# Mutating a nanobody against a hemerythrin-like protein

The target is a hemerythrin-like domain-containing protein from unclassified Thermoplasmatales.

Target sequence: MEEPISAEHSELMTLLYTAEQESHDNSGVIKEVASVFSGHADREEETLVPVLGFMKEWFSGSKQVDVSFLKAKANEFRLEVGTMINEHAQILKLFDEMSTGGEKDACLLSNLRKFMKRHSVIEEYYFYPMATYACKIIDGL

Starting nanobody, numbered sequentially along the chain: EVQLVESGGGLVQAGGSLRLSCVASGITVSKNSIAWYRQPPGNERDWVATIGRYWTVYADSVKGRFTVSRDNAKNTLYLQMNSLEPEDTATYYCWDHNNKIWGQGTLVTVSS

Modelled complex:
């Protein structure tokens, strides 16, 4: 079973590339969103996912942790989380630059913007704070 | 200097298979998000597939028939195309999201 964050990344990437292909007026800007989001997804897979994965093992009672690896990932997450938040803002700004002239494009872009905003809110309100807390636990190992 | 060079295109019968290569220089394929696009004759470029560091996504039209992979030792990306159809006829390009660089393309022609 793929991690929920990783599954959402794959879904959003597929939606962005599909929208790029189907859009008449906004394919260039959608391609820029895909570029920003692809870097964002890689950054989260490298840092956020391992840190949150530690929390799953911690609450399951597991004592087998690679402390050196986790401390490195915790440091990387702390360094990168500001960038991740900025990427969310950059993506939403790019959606504001898109044309909404066509009815089909307007609906497509509205749904995609909504999905991207929900992704951002869930991460900033829940996953990033949980990962920050996880980093404090990792520091004590 | 970043460079992407596609190869492996050619003429193939419908139902056949072909493997395309995208050789990268100036970047490391395992650390970049690289996409395959294709441009059918007289049409715009269409997205085919993208491979990131931790994920791979495919267009619906090729899902189940095409597979992207990479060989990190050769710094090369592959597109394995199976069950080819005449509608797959196109020039195929690599795109690197990080540097926003296209390759020169390789032509695939699928005959009925």
């Amino acid at each position: 079973m793929e991690e929920p964050i990783s599954a959402e990344h794959s879904e959003l990437m597929t939606l962005l590339y599909t929208a790029e292909q189907e859009s008449h007026d906004n394919s260039g800007v959608i391609k820029e969103v895909a570029s920003v989001f692809s870097g964002h997804a890689d950054r989260e897979e490298e840092t956020l996912v391992p840190v949150l994965g530690f929390m799953k093992e911690w609450f399951s009672g597991s004592k087998q942790v690679d402390v050196s690896f986790l401390k490195a990932k915790a440091n990387e997450f702390r360094l990168e989380v500001g960038t991740m938040i900025n990427e969310h803002a950059q993506i939403l700004k790019l959606f504001d630059e898109m044309s909404t002239g066509g009815e089909k494009d307007a609906c497509l872009l509205s749904n995609l913007r909504k999905f991207m905003k929900r992704h951002s809110v869930i991460e900033e309100y829940y996953f990033y704070p949980m990962a920050t807390y996880a980093c404090k636990i990792i520091d004590g190992l | 200097e970043v460079q992407l060079v596609e190869s492996g295109g050619g003429l193939v019968q419908a139902g056949g298979s072909l493997r395309l290569s995208c050789v990268a220089s100036g970047i490391t394929v395992s650390k970049n998000s690289i996409a395959w696009y294709r441009q059918p004759p007289g049409n715009e470029r269409d997205w085919v597939a993208t491979i990131g560091r931790y994920w791979t996504v495919y267009a619906d039209s090729v899902k189940g028939r095409f597979t992207v992979s990479r060989d990190n030792a050769k710094n090369t990306l592959y597109l394995q195309m199976n069950s080819l159809e005449p509608e797959d006829t196109a020039t195929y390009y690599c795109w690197d999201h990080n540097n926003k660089i296209w390759g020169q393309g390789t032509l695939v022609t699928v005959s009925s």

All structures and binding outcomes here are computed predictions, not measurements.

## 1. Tyr54Arg

The Tyr54Arg variant is predicted to bind better and becomes the working design. In CDR2, Tyr54 lies against the target's acidic Asp42, Glu45 and Glu46, hydrogen-bonding to the last. Arginine keeps the Glu45 contact and forms a salt bridge with Glu46, so complementary charge probably explains the gain.

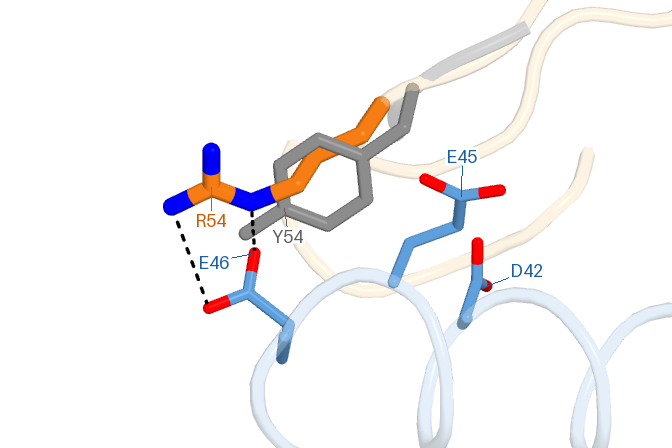
Tyr54Arg, with the old side chain in gray, the new in orange, and target Asp42, Glu45 and Glu46 in blue. In every panel, a dashed line is a polar contact in that particular model; the description keeps to bonds found in a majority of the models.

## 2. Arg53Ile, Trp55Phe and Val57Leu

In silico, Arg53Ile, Trp55Phe and Val57Leu together should lower affinity sharply. In CDR2, Arg53 touches target Asp42 and Glu46, Trp55 covers Met13 and Ser38 while hydrogen-bonding to Asp42, and Val57 meets Ser10, Met13 and Tyr17. The variant has no reliable pose. Losing a positive charge and the indole's hydrogen-bond donor may both contribute.

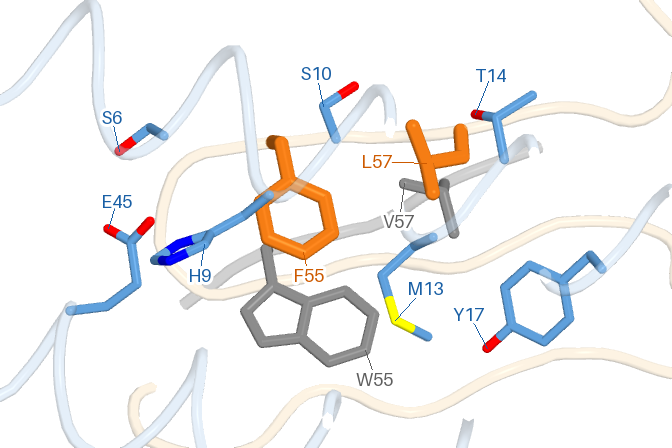
Trp55Phe and Val57Leu near target Ser10, Met13, Tyr17 and Glu45.

## 3. His97Arg

The His97Arg mutation severely compromises predicted affinity. His97, in CDR3, nestles against target Tyr17, Ala34 and Ser35, with hydrogen bonds to the tyrosine and serine. With arginine the binder cannot be placed confidently, perhaps because the longer side chain does not fit this arrangement.

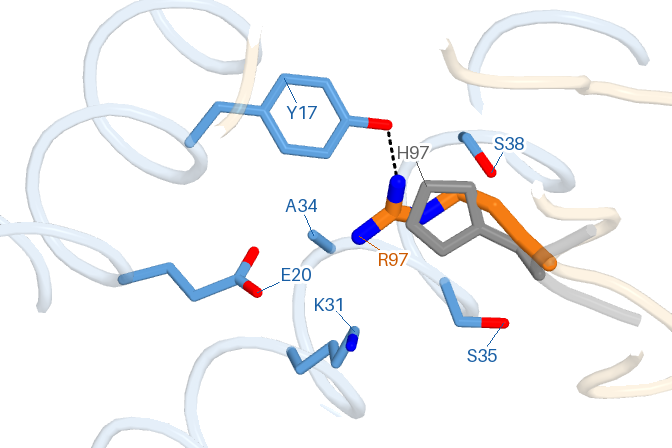
His97Arg among target Tyr17, Glu20, Lys31, Ala34 and Ser35.

## 4. Arg53Glu and Val57Ile

Engineered into the working design, Arg53Glu and Val57Ile greatly loosen modelled binding, leaving no dependable pose. Glutamate would bring negative charge to target Asp42 and Glu46, while isoleucine adds bulk by Ser10, Met13 and Tyr17. Repulsion is plausible, but the two effects cannot be separated.

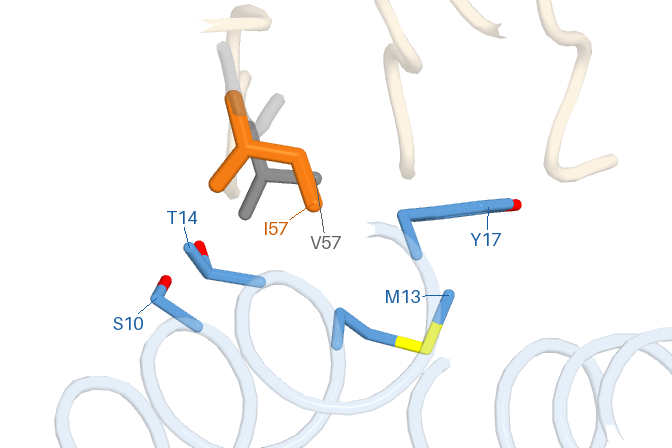
Val57Ile beside target Ser10, Met13, Thr14 and Tyr17.

## 5. Ser33Asp and Arg54Lys

The variant with Ser33Asp and Arg54Lys is dropped, as it is predicted to bind far worse. Ser33 in CDR1 hydrogen-bonds to target Asp42, which an aspartate could repel. Lysine keeps the charge facing target Glu46 but has less reach than arginine. No trustworthy structure emerges to distinguish these explanations.

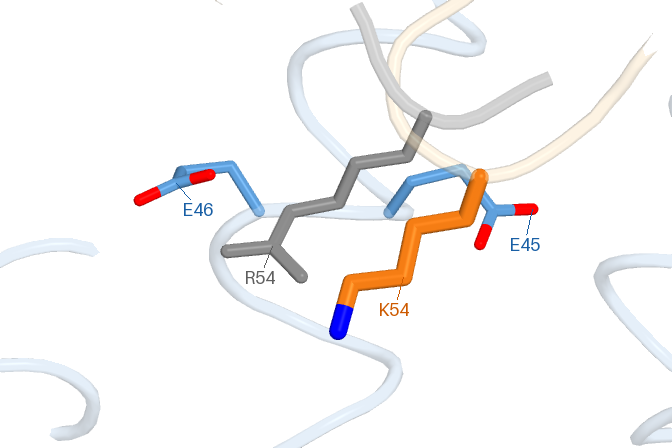
Arg54Lys beside target Glu45 and Glu46.

## 6. Thr50Lys, Trp55His and Lys100Asn

By computation, Thr50Lys, Trp55His and Lys100Asn should greatly reduce affinity. A long, charged side chain replaces the threonine hydrogen-bonded to target Tyr17, a smaller ring replaces the indole on Met13 and Ser38, and CDR3 loses the charge paired with Glu32. The resulting pose is uncertain, and any of the three could be responsible.

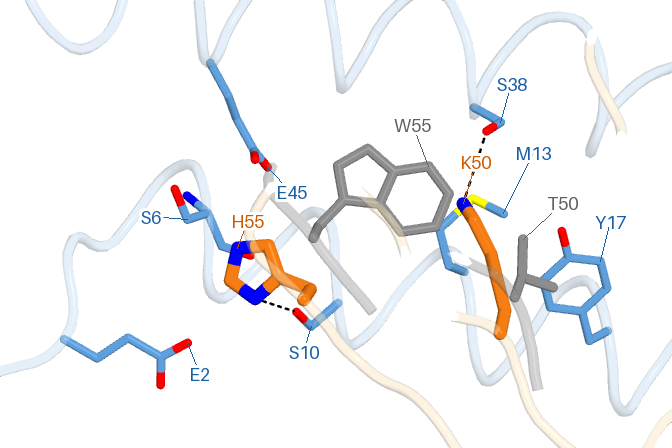
Trp55His and Thr50Lys near target Met13, Tyr17, Ser38 and Glu45.

## 7. Arg53His

The Arg53His mutation boosts predicted affinity and is carried forward. Like arginine, histidine rests on target Asp42 and Glu46 and hydrogen-bonds to Asp42 through its backbone. These unchanged contacts do not explain the gain, though they suggest that a full positive charge is dispensable here.

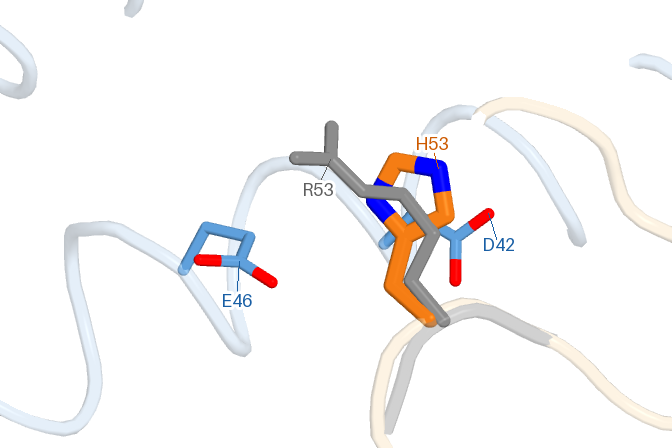
Arg53His beside target Asp42 and Glu46.

## 8. Asn32Ser, Gly52Asp and His97Arg

Introduced together, Asn32Ser, Gly52Asp and His97Arg loosen computed binding. Binder position 32 makes no lasting contact before or after. The pose shifts, with Asp52 in CDR2 hydrogen-bonding to target Tyr17 and Ser38, and Arg97 pairing with Glu20. However, the hydrogen bonds from binder Ser33 and Tyr37 to target Asp42 and Glu20 disappear, a cost that may outweigh the new contacts.

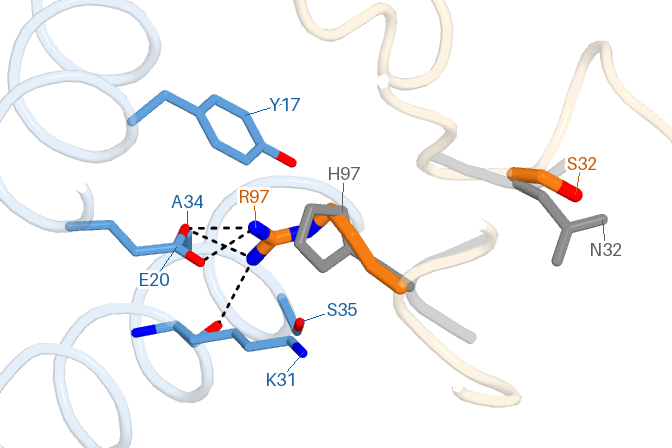
His97Arg and Asn32Ser, with the old binder laid onto the new pose and target Tyr17, Glu20 and Lys31 drawn.

## 9. Thr50Ile and Arg54Ser

The variant carrying Thr50Ile and Arg54Ser is expected to bind far worse and is set aside. Isoleucine lacks the hydroxyl for hydrogen-bonding to target Tyr17, and serine lacks arginine's reach and charge beside Glu45. Either loss could account for the absence of a convincing pose.

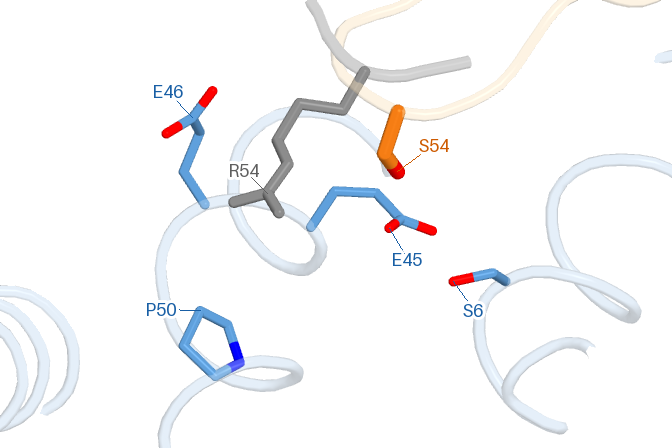
Arg54Ser laid onto the earlier design's pose, near target Glu45 and Glu46.

## 10. Ser33Pro and His53Arg

In silico, Ser33Pro with His53Arg should raise affinity, and both enter the working design. Proline trades serine's hydrogen bond to target Asp42 for packing against Ser38 and Asp42. The restored Arg53 forms a salt bridge with Asp42, and binder Trp55 gains packing against Asp42 and Glu45. Only proline distinguishes this design from variant 1, so it accounts for the advance over that design, possibly through fit or a stiffer CDR1.

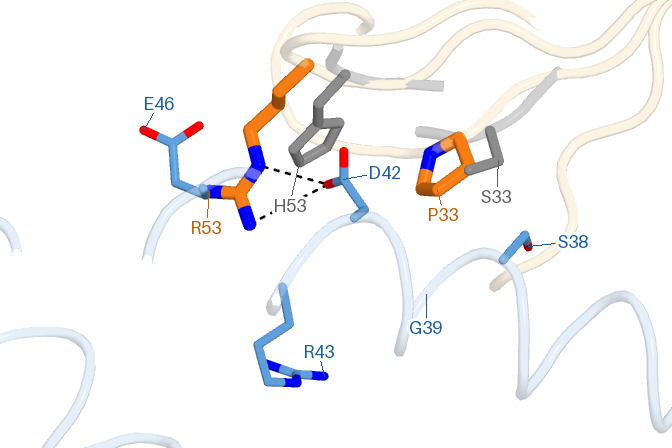
His53Arg and Ser33Pro near target Ser38, Asp42 and Glu46.

## 11. Gly52Asp

The Gly52Asp mutation compromises predicted affinity. Glycine only grazes target Asp42, whereas aspartate hydrogen-bonds to Tyr17 and Ser38. The binder shifts, gaining framework contacts with target Gln21 but lifting its Pro33 off Ser38 and Asp42. The new bonds apparently do not repay the lost packing and the cost of desolvating a carboxylate.

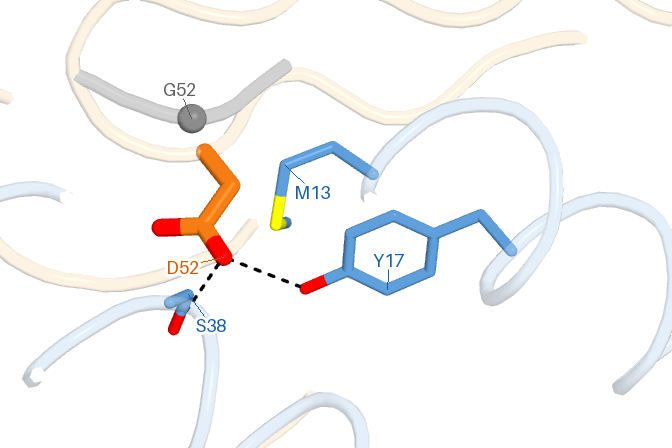
Gly52Asp near target Met13, Tyr17 and Ser38, with the old binder laid onto the new pose.

## 12. Trp55Asn

Placed in the working design, Trp55Asn drastically weakens modelled binding, and no pose is well supported. Trp55 spans target Met13, Ser38, Asp42 and Glu45 and hydrogen-bonds to Asp42. Asparagine can also donate a hydrogen bond, so the indole's breadth and reach are probably what matter.

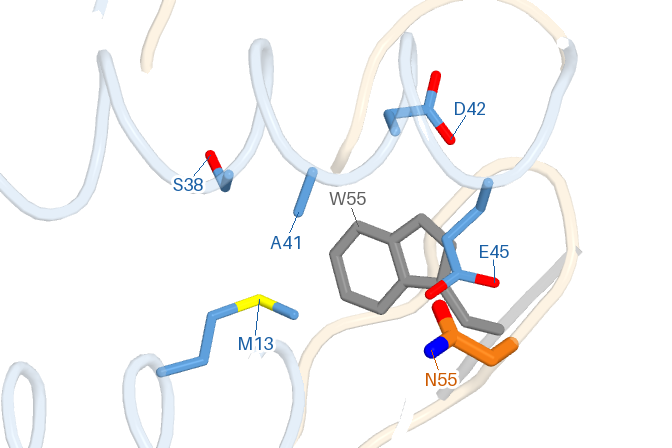
Trp55Asn laid onto the earlier design's pose, among target Met13, Ser38, Asp42 and Glu45.

## 13. Lys100Glu

The Lys100Glu variant is predicted to bind far worse and is discarded. Lys100 forms a salt bridge with target Glu32, while glutamate finds no stable partner. The charge reversal likely turns attraction into repulsion in this pose.

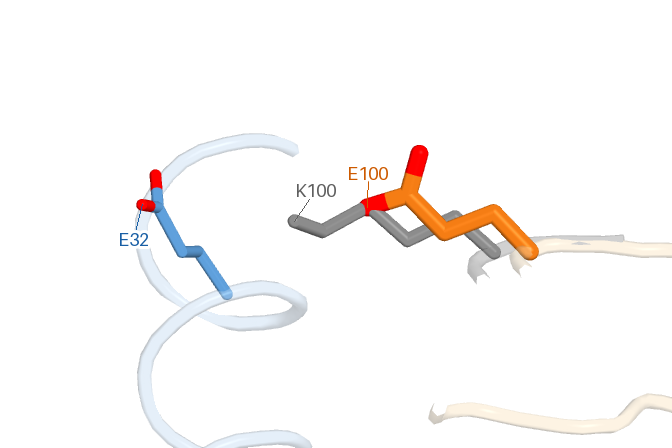
Lys100Glu beside target Glu32.

## 14. Thr28Ile

By computation, Thr28Ile should leave affinity about the same, and the working design keeps threonine. Neither residue at this CDR1 position engages the target consistently, which fits the neutral result despite small packing changes elsewhere.

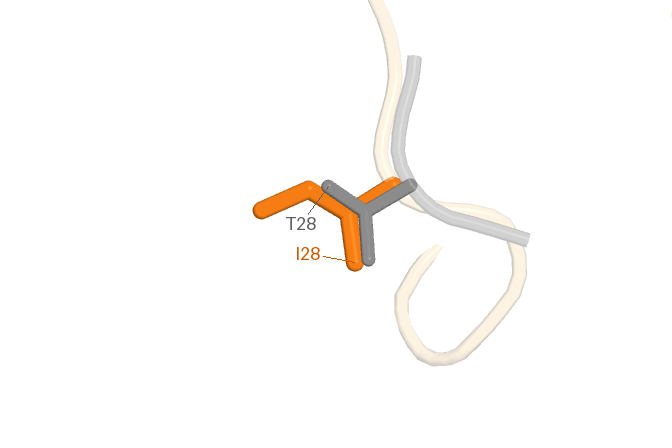
Thr28Ile, with no target residue near enough to draw.

## 15. Gly52Asp, His97Arg and Lys100Glu

Together, Gly52Asp, His97Arg and Lys100Glu boost predicted affinity, and all three are retained. The pose shifts, and Asp52 again hydrogen-bonds to target Tyr17 and Ser38 as binder Pro33 loses its packing. Arg97 lies along target Tyr17 and Lys31, forms a salt bridge with Glu20, and hydrogen-bonds to Ser35 and the Lys31 backbone. Glu100 pairs with target Lys31, replacing the old bridge to Glu32.

Each mutation is unfavorable alone, although His97Arg is tried singly only in an earlier design. The likely explanation is cooperation, with the shifted pose offering all three charged side chains partners at once.

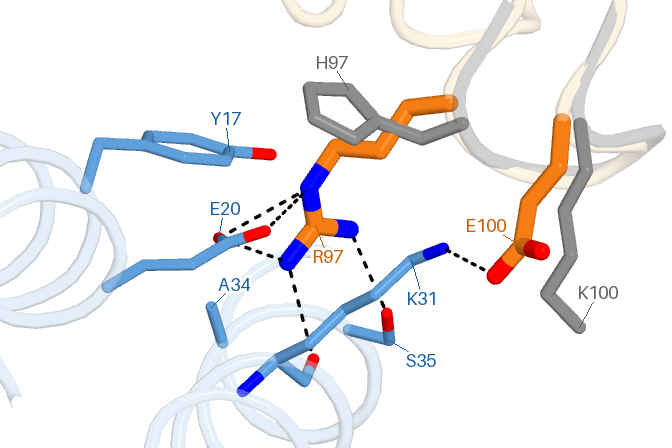
His97Arg and Lys100Glu near target Tyr17, Glu20, Lys31 and Ser35, with the old binder laid onto the new pose.

## 16. Arg54Tyr and Arg97Tyr

Engineered into the working design, Arg54Tyr and Arg97Tyr greatly loosen predicted binding and leave the pose unresolved. Neutral tyrosines cannot reproduce the salt bridges from Arg54 to target Asp42 and Glu46, or from Arg97 to Glu20. Both losses may contribute.

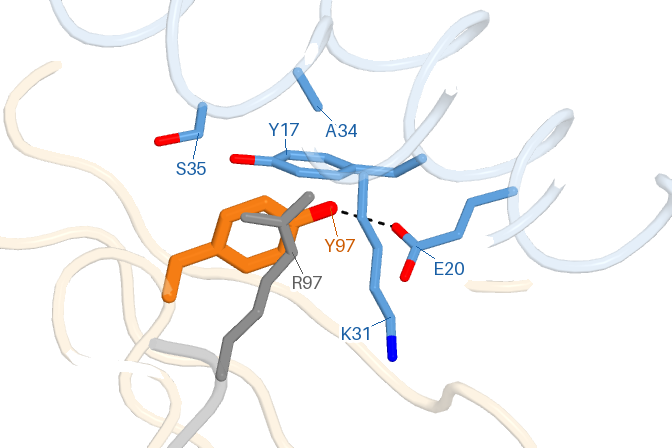
Arg97Tyr among target Tyr17, Glu20, Lys31 and Ser35.

## What this target wants from a binder

The best design is variant 15, carrying Ser33Pro, Gly52Asp, Tyr54Arg, His97Arg and Lys100Glu. It is predicted to bind far better than the starting nanobody, through a confidently modelled interface.

Final sequence: EVQLVESGGGLVQAGGSLRLSCVASGITVSKNPIAWYRQPPGNERDWVATIDRRWTVYADSVKGRFTVSRDNAKNTLYLQMNSLEPEDTATYYCWDRNNEIWGQGTLVTVSS

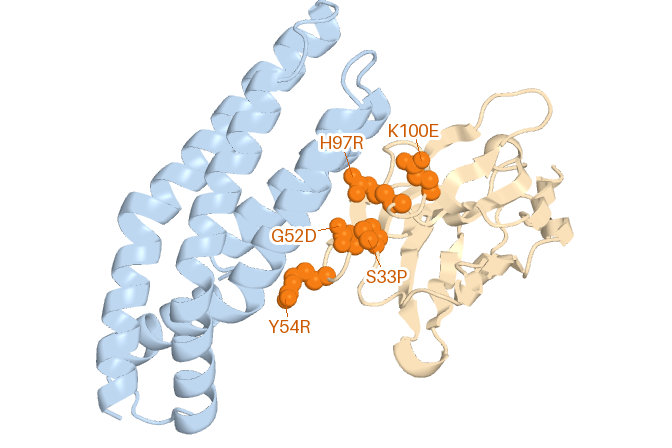
The final complex, with the target in pale blue, the binder in pale orange, and side chains that differ from the start as orange spheres.

The predictions favor a CDR2 that complements the target's acidic helical patch of Asp42, Glu45 and Glu46, with arginine at binder position 54 and arginine or histidine at 53. They also favor tryptophan at 55 over target Met13, and proline at 33, at least before the pose shifts. The compact Thr50 and Val57 stay against target Tyr17, although their replacements are tested only alongside other mutations.

Around target Tyr17, Glu20, Lys31 and Ser38, the predictions prefer binder Asp52, Arg97 and Glu100 as a set, with framework Tyr37 and Trp47 meeting target Gln21. They argue against introducing that set piecemeal or replacing Trp55 with a small polar residue. Less certainly, they disfavor acids at binder positions 33 and 53 and the removal of positive charge from 54 and 97.